The target was a response regulatory domain-containing protein from Actinomycetes, possibly a single domain of it: MKDATELIKALTGLAWPLMAGVALWRLFPLIKEIVRSRGFTIKVGEAELSVQEVSESLIRTTADLQGRLASVRAPAATRVLDSVLWVDDRPENNATEVAQLRALGVEVTLAKSTDEALRALARPNRPFDAVISDMSRWERTRPNRTAGLDLIRELRAQDDPIPVFIFATARALALREEITNAGGTGVVGSSTELFQLLRGVGEFPTQRA

The starting binder was an antibody Fv: VH: QVQLVQSGAEVKKPGASVKVSCKASGYTFTTHSLHWVRQAPGQGLEYMGWIRPQSGKTNYAQKFQGRVTMTRDTSISTVYMEVRRLRSDDTAVYYCATDDDDDEVWGQGTLVTVSS VL: DIVMTQSPSSLSASVGDRVTITCRASQNISRYLHWYQHEPGKAPKLLIYAAAFLEGGVTSRFSGSGSGTDFTLTISTLQPEDFATYYCLQSRSYPQTFGGGTKVDIK

Structure prediction before any mutation:
């Protein structure tokens, strides 16, 4: 008798993820055709900027799906993730993720360097809930291969516990232990993993029940 | 470039409420929080709280919890701050402020006088 | 709330003097301490943020120092336009709190 009850609860817990997965599977051919017919390019991995003709409705739909996937098996959050600082010397690389966060009601502030990020975080009237940073940046006309670590180390030296997520290539994933030891909150290489980690900071504003 | 323009001075009786508006012009309304600060005559500055215009998320200083409500209308780039159950010690100039990436921008202030 | 204690509450000084204003936090606020100038009839103006960074457009006569609980604003060579009340503000812990202010009267 108990085994049947536990099975029903487990199946109920999987209902939303399975429905979301089926919906995405059924919609993928249609989404692919719309994307191809609109004359824009999306590049996975080394992201190519400019989903140039993606409709606002398609952005909103994919943002909602991204938020729902991020909530799968996540613990209930007690706060809202409302504002993030995104640090990347080429912010165009993250245009899709930024658009999806904004469609979820998250305010995104962009900074192109460690110095810009630290100045934004230091100002008295700019509250942020989390920081997203690439690992390597061009700064002061030179490559800085540890820019993300430098940011984390500077914040932790000031006893600032703000969550910092490194969103980067497989190379940065190889440095996960060093990033964690410096006080980084997480390291991810895909937008799905990023949204899952951000959901750990708080609920997205448009998905609050 | 960014400007904050507040509503005009108001005179209220104790027990009433007041709603002060702060209208942003320029590029930054939905990207930065708006903060409210007041100064009573002969007193120092007092922080009241903030609102994020995009989400409507608010945070109030404990002294004002339960008496202050901040709202926004993104269609007209305006934030509202309402103080209920006014007392004579709520007589003050009320300021809104925001951070425009490089500079802090402040409204001109709104004098609210609470007298019987 | 974090209590910010400024001293002195007022001072009188001559043009050309070096003026020092202090601010003490009731707990460690790292470098999240900011200085504002407030002239009667005007909105407050940010001078120094994060203890020592000079806000754009602010004269280099103003400087800040400190970390943790004790902070200092210095006006190196007082000018007639520096007549105002100065406030510290902490942003380490919500809600942000102002100090009580220091009124600077120019003799």
């Amino acid at each position: 008798m108990k085994d049947a009850t536990e099975l029903i609860k487990a199946l109920t817990g999987l209902a939303w993820p399975l429905m979301a997965g089926v919906a995405l599977w059924r919609l993928f051919p249609l989404i692919k055709e719309i994307v191809r017919s609109r004359g824009f390019t999306i590049k996975v991995g080394e992201a190519e900027l400019s989903v140039q003709e993606v409709s606002e409705s398609l952005i909103r739909t994919t943002a909602d799906l991204q938020g729902r996937l991020a909530s799968v098996r996540a613990p209930a959050a007690t706060r809202v993730l409302d504002s993030v600082l995104w640090v990347d010397d080429r912010p165009e690389n993250n245009a899709t993720e930024v658009a999806q966060l904004r469609a979820l009601g998250v305010e995104v502030t962009l900074a192109k360097s460690t110095d810009e990020a630290l100045r934004a975080l230091a100002r008295p009237n700019r509250p942020f809930d989390a920081v997203i940073s690439d690992m390597s940046r061009w700064e002061r006309t030179r490559p800085n291969r540890t820019a993300g670590l430098d940011l984390i180390r500077e914040l932790r030296a000031q006893d600032d516990p703000i969550p910092v997520f490194i969103f980067a290539t497989a190379r940065a994933l190889a440095l996960r232990e060093e990033i964690t030891n410096a006080g980084g909150t997480g390291v991810v290489g895909s937008s799905t993993e990023l949204f899952q980690l951000l959901r750990g900071v708080g609920e997205f504003p448009t998905q609050r029940a | 470039q960014v400007q904050l323009v507040q509503s005009g001075a108001e005179v209220k009786k104790p027990g009433a409420s007041v709603k002060v508006s702060c209208k942003a012009s320029g590029y930054t309304f939905t990207t930065h929080s708006l903060h409210w600060v007041r100064q009573a005559p002969g007193q120092g500055l007092e922080y009241m709280g903030w609102i994020r215009p995009q989400s409507g998320k608010t945070n109030y200083a404990q002294k004002f919890q339960g008496r202050v409500t901040m709202t926004r209308d993104t269609s007209i780039s305006t934030v509202y701050m309402e103080v209920r159950r006014l007392r004579s010690d709520d007589t003050a100039v009320y300021y809104c402020a925001t951070d425009d990436d490089d500079d802090e921008v402040w409204g001109q202030g709104t004098l609210v006088t609470v007298s019987s | 709330d974090i209590v910010m204690t400024q001293s002195p509450s007022s001072l009188s000084a001559s043009v050309g003097d070096r003026v020092t204003i202090t601010c003490r936090a009731s707990q460690n606020i790292s470098r999240y301490l900011h200085w504002y100038q407030h002239e009667p009839g005007k909105a407050p103006k940010l001078l120094i943020y994060a203890a020592a960074f000079l806000e754009g457009g602010v004269t280099s006569r103003f400087s800040g120092s400190g970390s943790g609980t004790d902070f200092t604003l210095t006006i190196s060579t007082l000018q007639p336009e520096d007549f105002a009340t100065y406030y510290c503000l902490q942003s380490r812990s919500y809600p942000q709190t102002f100090g009580g202010g220091t009124k600077v009267d120019i003799k």

The site centred on a target loop running from Arg123 to Pro127, with Val80 and Asp82 on one side and Gln158, Asp159 and Asp160 on the other. Numbering is sequential along each chain, not by an antibody scheme. Binder residues are marked heavy-chain or light-chain, and unmarked residues are the target's. All structures and binding outcomes here came from computation, and none was measured.

Round 1 tried light-chain S30E/Y32F. Versus the starting design, this variant was predicted to be much the weaker binder. In CDR-L1, the glutamate brought negative charge close to Asp159. The phenylalanine lay against Ala122 but lacked the hydroxyl with which tyrosine had hydrogen-bonded to Gln158 and Asp160. Either change could have hurt beside this acidic patch.

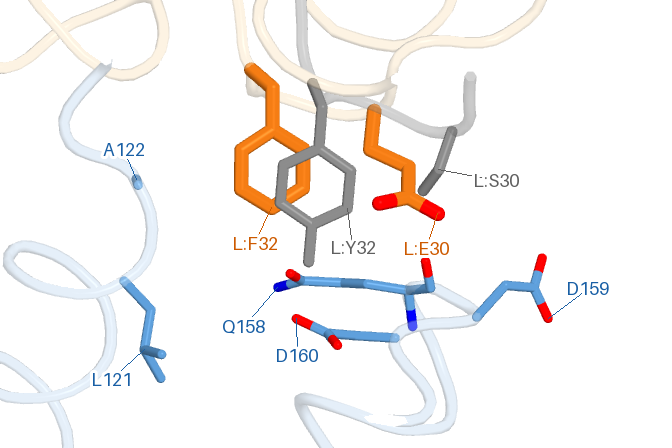
Light-chain S30E/Y32F near Ala122, Gln158, Asp159 and Asp160, with old side chains gray, new ones orange and target residues blue. The close-ups each come from a single predicted structure, whose polar contacts are dashed; only those that persist from model to model count as bonds in the text.

With heavy-chain S33I and light-chain A50S in round 2, the modelled complex seemed more loosely bound. The CDR-H1 isoleucine added contact with Asn125 to that with Pro127, and the CDR-L2 serine pressed closer to Ala122. However, heavy-chain Lys57 lost its salt bridge to Asp129 and heavy-chain Asp99 packed less against Arg123, perhaps offsetting those gains.

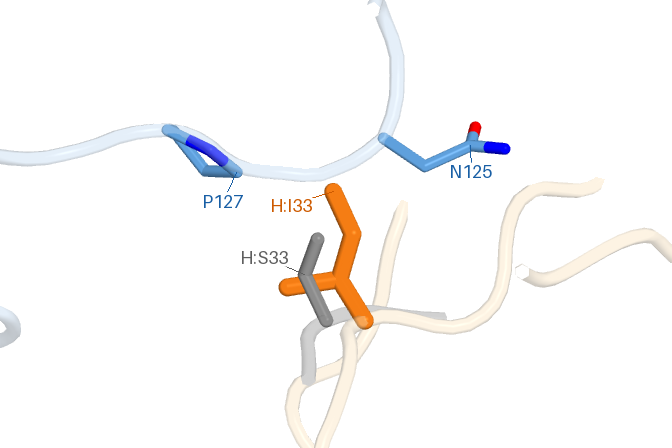
Heavy-chain S33I beside Asn125 and Pro127.

In round 3, heavy-chain T31I/K57H pushed predicted binding upward. Heavy-chain position 31 only grazed Glu107, before and after. In CDR-H2, the lysine had bonded to the Val80 backbone and Asp129, whereas histidine rested against Val80 and Arg208 and hydrogen-bonded to Asp82 and Arg208. A ring able to both pack and bond plausibly suited this mixed surface, though it was not tested alone. Both replacements were kept.

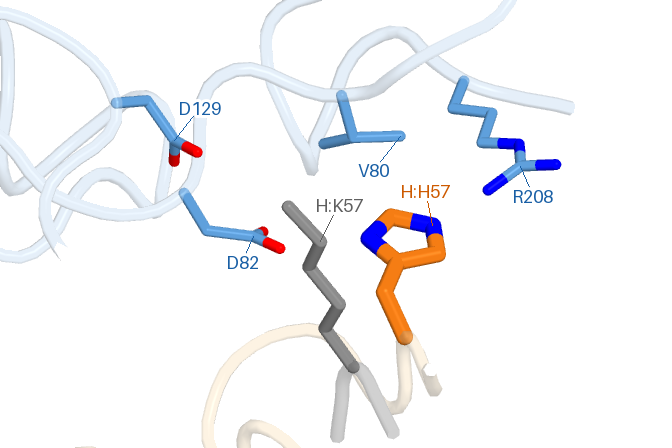
Heavy-chain K57H among Val80, Asp82, Asp129 and Arg208.

Round 4 introduced light-chain S30L/Q96T. Against the best design so far, this was probably the weaker binder in the model. Leucine touched Asp159 as well as Gln158, but offered these polar residues no hydrogen bond. In CDR-L3, the shorter threonine lost the glutamine's bond to the Pro124 backbone, a likely cost.

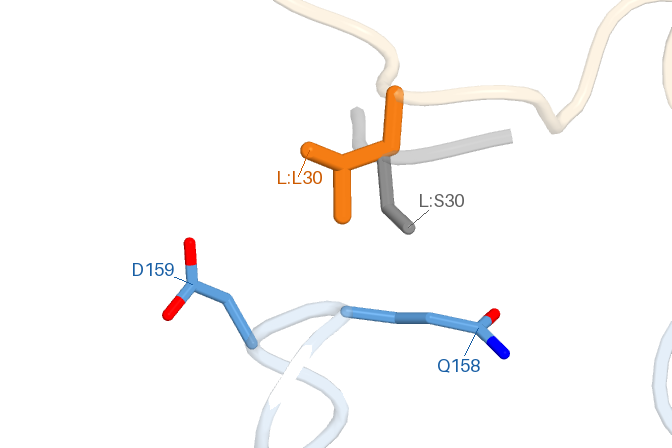
Light-chain S30L beside Gln158 and Asp159.

With heavy-chain Q54L and light-chain Y32K in round 5, the predicted complex seemed more tightly bound. The glutamine had lain against Glu107, while leucine spread across Gly105, Val106 and Glu107. The lysine traded tyrosine's Ala122 contact and Asp160 hydrogen bond for a bond to the Leu121 backbone and a salt bridge with Asp160. Heavy-chain Arg52 also switched its salt bridging from Asp82 and Asp129 to Glu107. Broader packing and complementary charge may both have helped, and both replacements were carried forward.

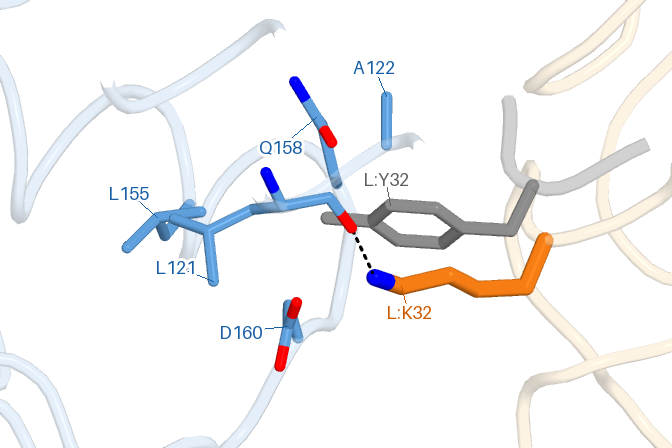
Light-chain Y32K near Leu121, Ala122, Gln158 and Asp160.

Round 6, heavy-chain D99T with light-chain R31N, sent predicted binding sharply downward. The CDR-H3 aspartate had nestled against Arg123, Asn125 and Arg126, forming a salt bridge with Arg123, but threonine retained only the Arg126 contact. The CDR-L1 arginine had paired with Glu154, which neutral asparagine did not. Losing charge pairs on both chains probably explained the drop.

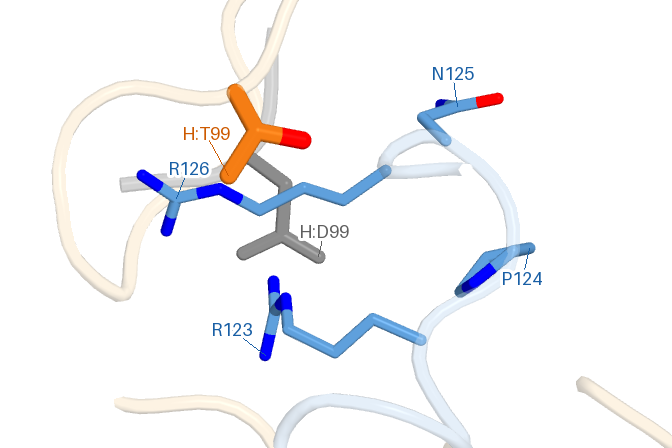
Heavy-chain D99T beside the loop from Arg123 to Arg126.

Round 7 tested heavy-chain L54R/S55G, which was computed to be a far weaker binder than the best design so far. Of the leucine's partners, arginine kept only Gly105, and glycine gave up the serine's contact with Pro205. CDR-H2 appeared to sit less snugly, since heavy-chain His57 also stopped packing against Arg208.

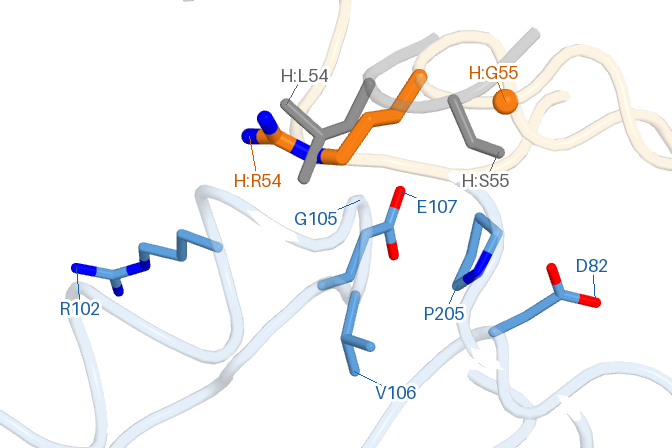
Heavy-chain L54R/S55G near Gly105, Val106, Glu107 and Pro205.

With heavy-chain D99E and light-chain H34N in round 8, the modelled complex seemed much more loosely bound. Glutamate kept the aspartate's contacts and added a salt bridge to Arg126, and asparagine still met Pro124, so the local contacts did not explain the result. The longer acid may have shifted the fit, as heavy-chain His57 lost its packing with Val80 and Arg208.

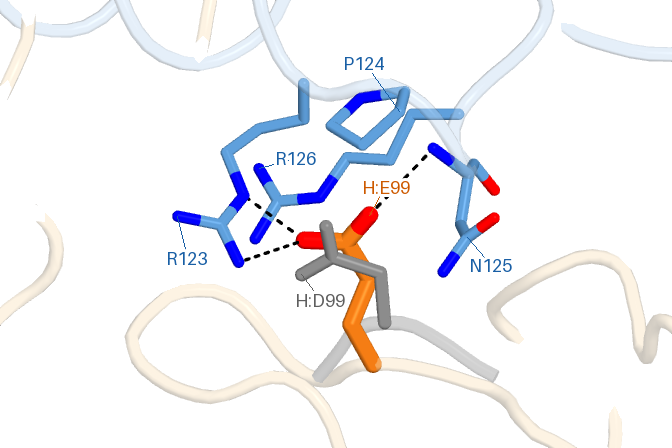
Heavy-chain D99E beside Arg123, Pro124, Asn125 and Arg126.

In round 9, heavy-chain S55D with light-chain Q96E drove predicted binding steeply downward. The variant could not be placed reliably on the target, so its contacts were unknown. The serine had touched Pro205, and the glutamine had hydrogen-bonded to Asn125 and the Pro124 backbone. Charged glutamate cannot donate a hydrogen bond to a backbone carbonyl, which was one possible cause.

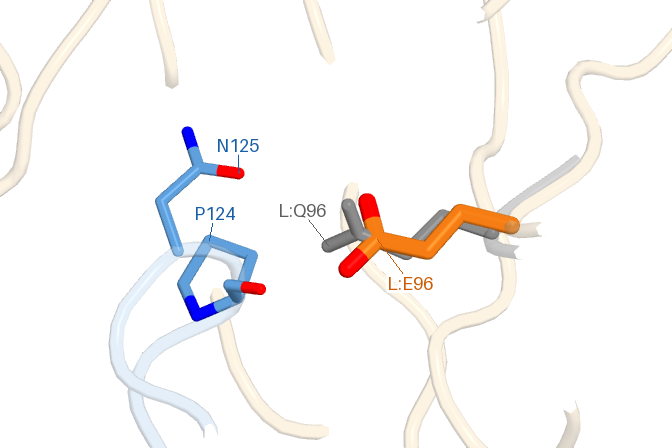
Light-chain Q96E near Pro124 and Asn125, with the variant laid onto the earlier design's pose.

Round 10 combined heavy-chain L54Q with light-chain Y49W, giving what was predicted to be a weaker binder than the best design so far. The framework tryptophan kept tyrosine's contacts with Ala122 and Arg123 and reached Arg119 too. The restored glutamine, however, merely brushed Gly105, suggesting that the leucine's lost packing outweighed any benefit from the larger ring.

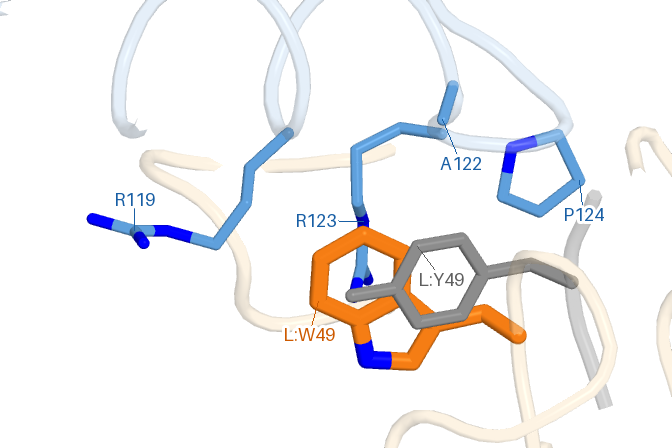
Light-chain Y49W beside Arg119, Ala122, Arg123 and Pro124.

With heavy-chain D101Y/E104N in round 11, the computed complex seemed about as tightly bound. In CDR-H3, the tyrosine only skimmed Arg126, like the aspartate before it, and the asparagine lost glutamate's hydrogen bond to Asn125. Heavy-chain Ser33 gained a bond to the Asn125 backbone, possibly compensating. Neither replacement was kept.

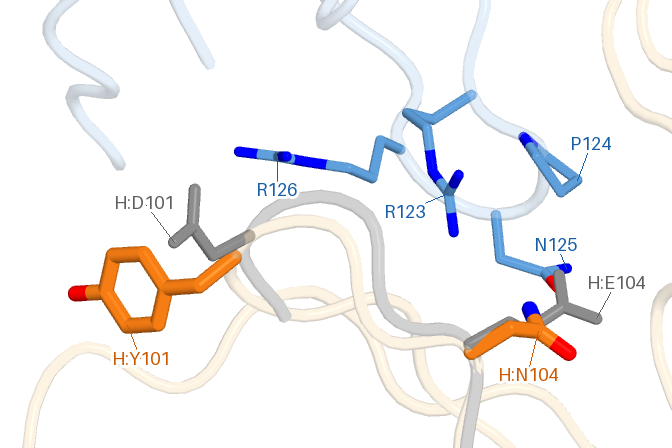
Heavy-chain D101Y/E104N near the loop from Arg123 to Arg126.

Round 12, heavy-chain T30S with light-chain L89V, left predicted binding essentially where it was. The threonine had only just reached Glu107, and the leucine Pro124. Their smaller substitutes made no lasting contact, so there had apparently been little to lose. The best design so far stood.

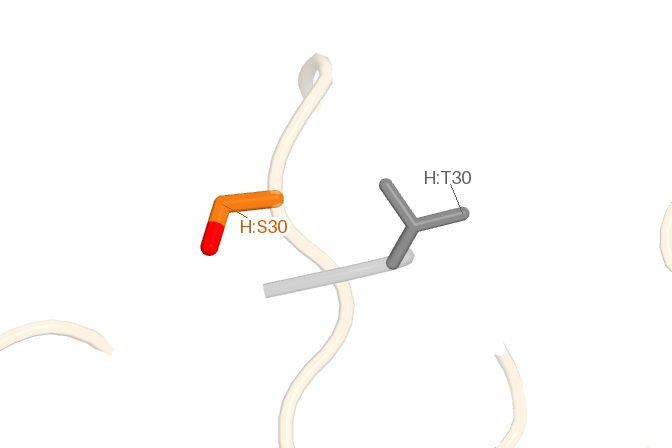
Heavy-chain T30S, with no target residue close enough to be drawn.

Round 13 tried light-chain S91G/R92H. Versus the best design so far, the model made this the weaker binder. In CDR-L3, glycine gave up a marginal contact with Pro124, and histidine lost the arginine's hydrogen bond to the Asp159 backbone. That bond was a plausible cost, although glycine may also have loosened the loop.

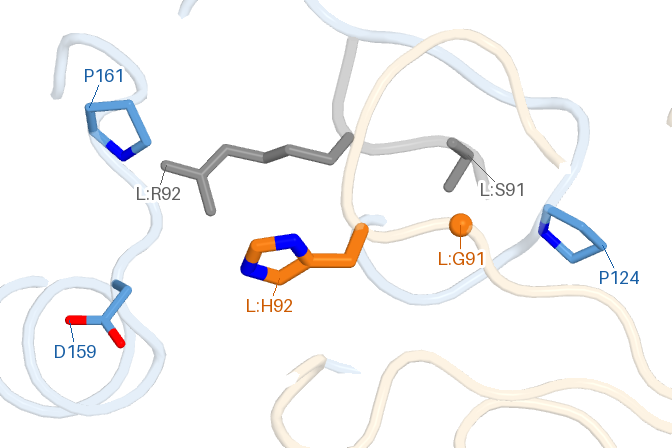
Light-chain S91G/R92H near Pro124, Asp159 and Pro161.

With heavy-chain I31D and light-chain F53L in round 14, the predicted complex seemed more tightly bound. The aspartate lightly touched Arg102 as well as Glu107, and the CDR-L2 leucine just reached Ala122, where phenylalanine had made no stable contact. Heavy-chain Ser55 gained contact with Gly105, while heavy-chain Asp102 lost its salt bridges to Arg123 and Arg126. These contacts did not clearly explain the gain, though an acid near Arg102 may have helped. Both replacements were kept.

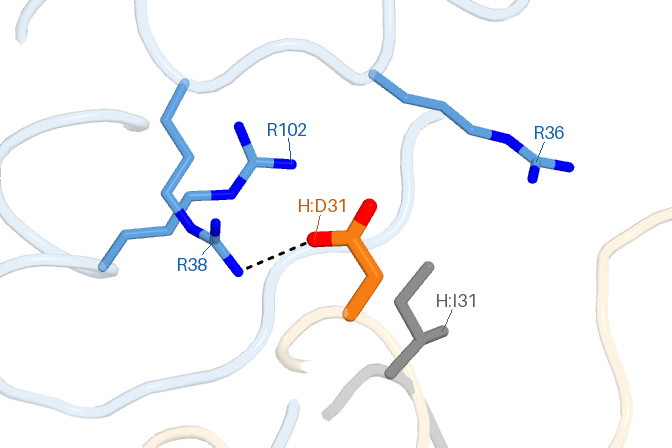
Heavy-chain I31D near Arg36, Arg38 and Arg102.

In round 15, heavy-chain H32K/L54H pushed predicted binding far downward. The CDR-H1 lysine placed positive charge near Arg126, which the original histidine had scarcely touched. The new histidine bonded to the Arg102 backbone and still met Gly105, but lost the leucine's packing with Val106 and Glu107. Repulsion and poorer packing may each have contributed.

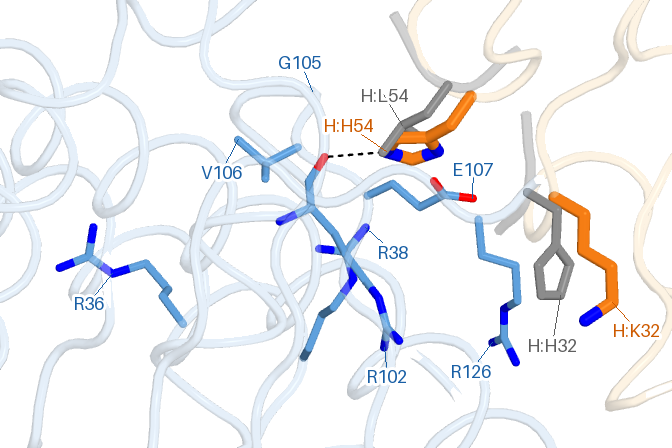
Heavy-chain H32K/L54H near Arg102, Gly105, Val106, Glu107 and Arg126.

Round 16 tested heavy-chain P53L/D99N, which was expected to bind more weakly than the best design so far. The CDR-H2 leucine, like the proline, hardly reached Glu107. Asparagine bonded to the Asn125 backbone but lost the aspartate's packing and its salt bridge to Arg123. Together with the threonine and glutamate variants, this suggested that both charge and length mattered there, although each came with a second replacement.

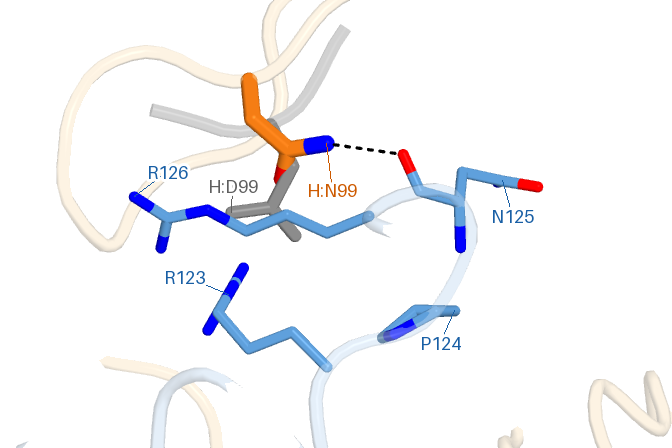
Heavy-chain D99N beside Arg123, Pro124, Asn125 and Arg126.

The best design overall came from round 14 and carried heavy-chain T31D/Q54L/K57H and light-chain Y32K/F53L. Its interface was modelled with confidence, and it was predicted to bind far better than the start.

Its sequence was: VH: QVQLVQSGAEVKKPGASVKVSCKASGYTFTDHSLHWVRQAPGQGLEYMGWIRPLSGHTNYAQKFQGRVTMTRDTSISTVYMEVRRLRSDDTAVYYCATDDDDDEVWGQGTLVTVSS VL: DIVMTQSPSSLSASVGDRVTITCRASQNISRKLHWYQHEPGKAPKLLIYAAALLEGGVTSRFSGSGSGTDFTLTISTLQPEDFATYYCLQSRSYPQTFGGGTKVDIK

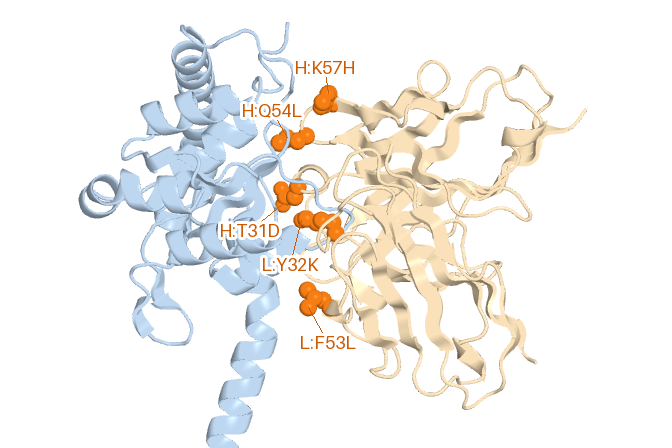
The whole final complex, with the target pale blue, the binder pale orange and side chains that differ from the start as orange spheres.

Because replacements came in pairs, the lessons for single positions remained inferences. At the central loop, the predictions favored a short acid at heavy-chain 99 facing Arg123, and a neutral amide at light-chain 96 bonding to Pro124 and Asn125. Heavy-chain His35 and light-chain His34, Tyr49 and Glu55 also held this loop. Toward Glu154, Asp159 and Asp160, they favored long basic side chains at light-chain 31, 32 and 92, beside a small serine at light-chain 30. In CDR-H2, they favored leucine at heavy-chain 54 across Gly105 to Glu107, serine at heavy-chain 55, and histidine at heavy-chain 57 by Asp82 and Arg208.

The changes to avoid, by these predictions, were an acid beside Asp159, a base beside Arg126, polar substitutes for heavy-chain Leu54, and any of the tested departures from heavy-chain Asp99 or light-chain Gln96.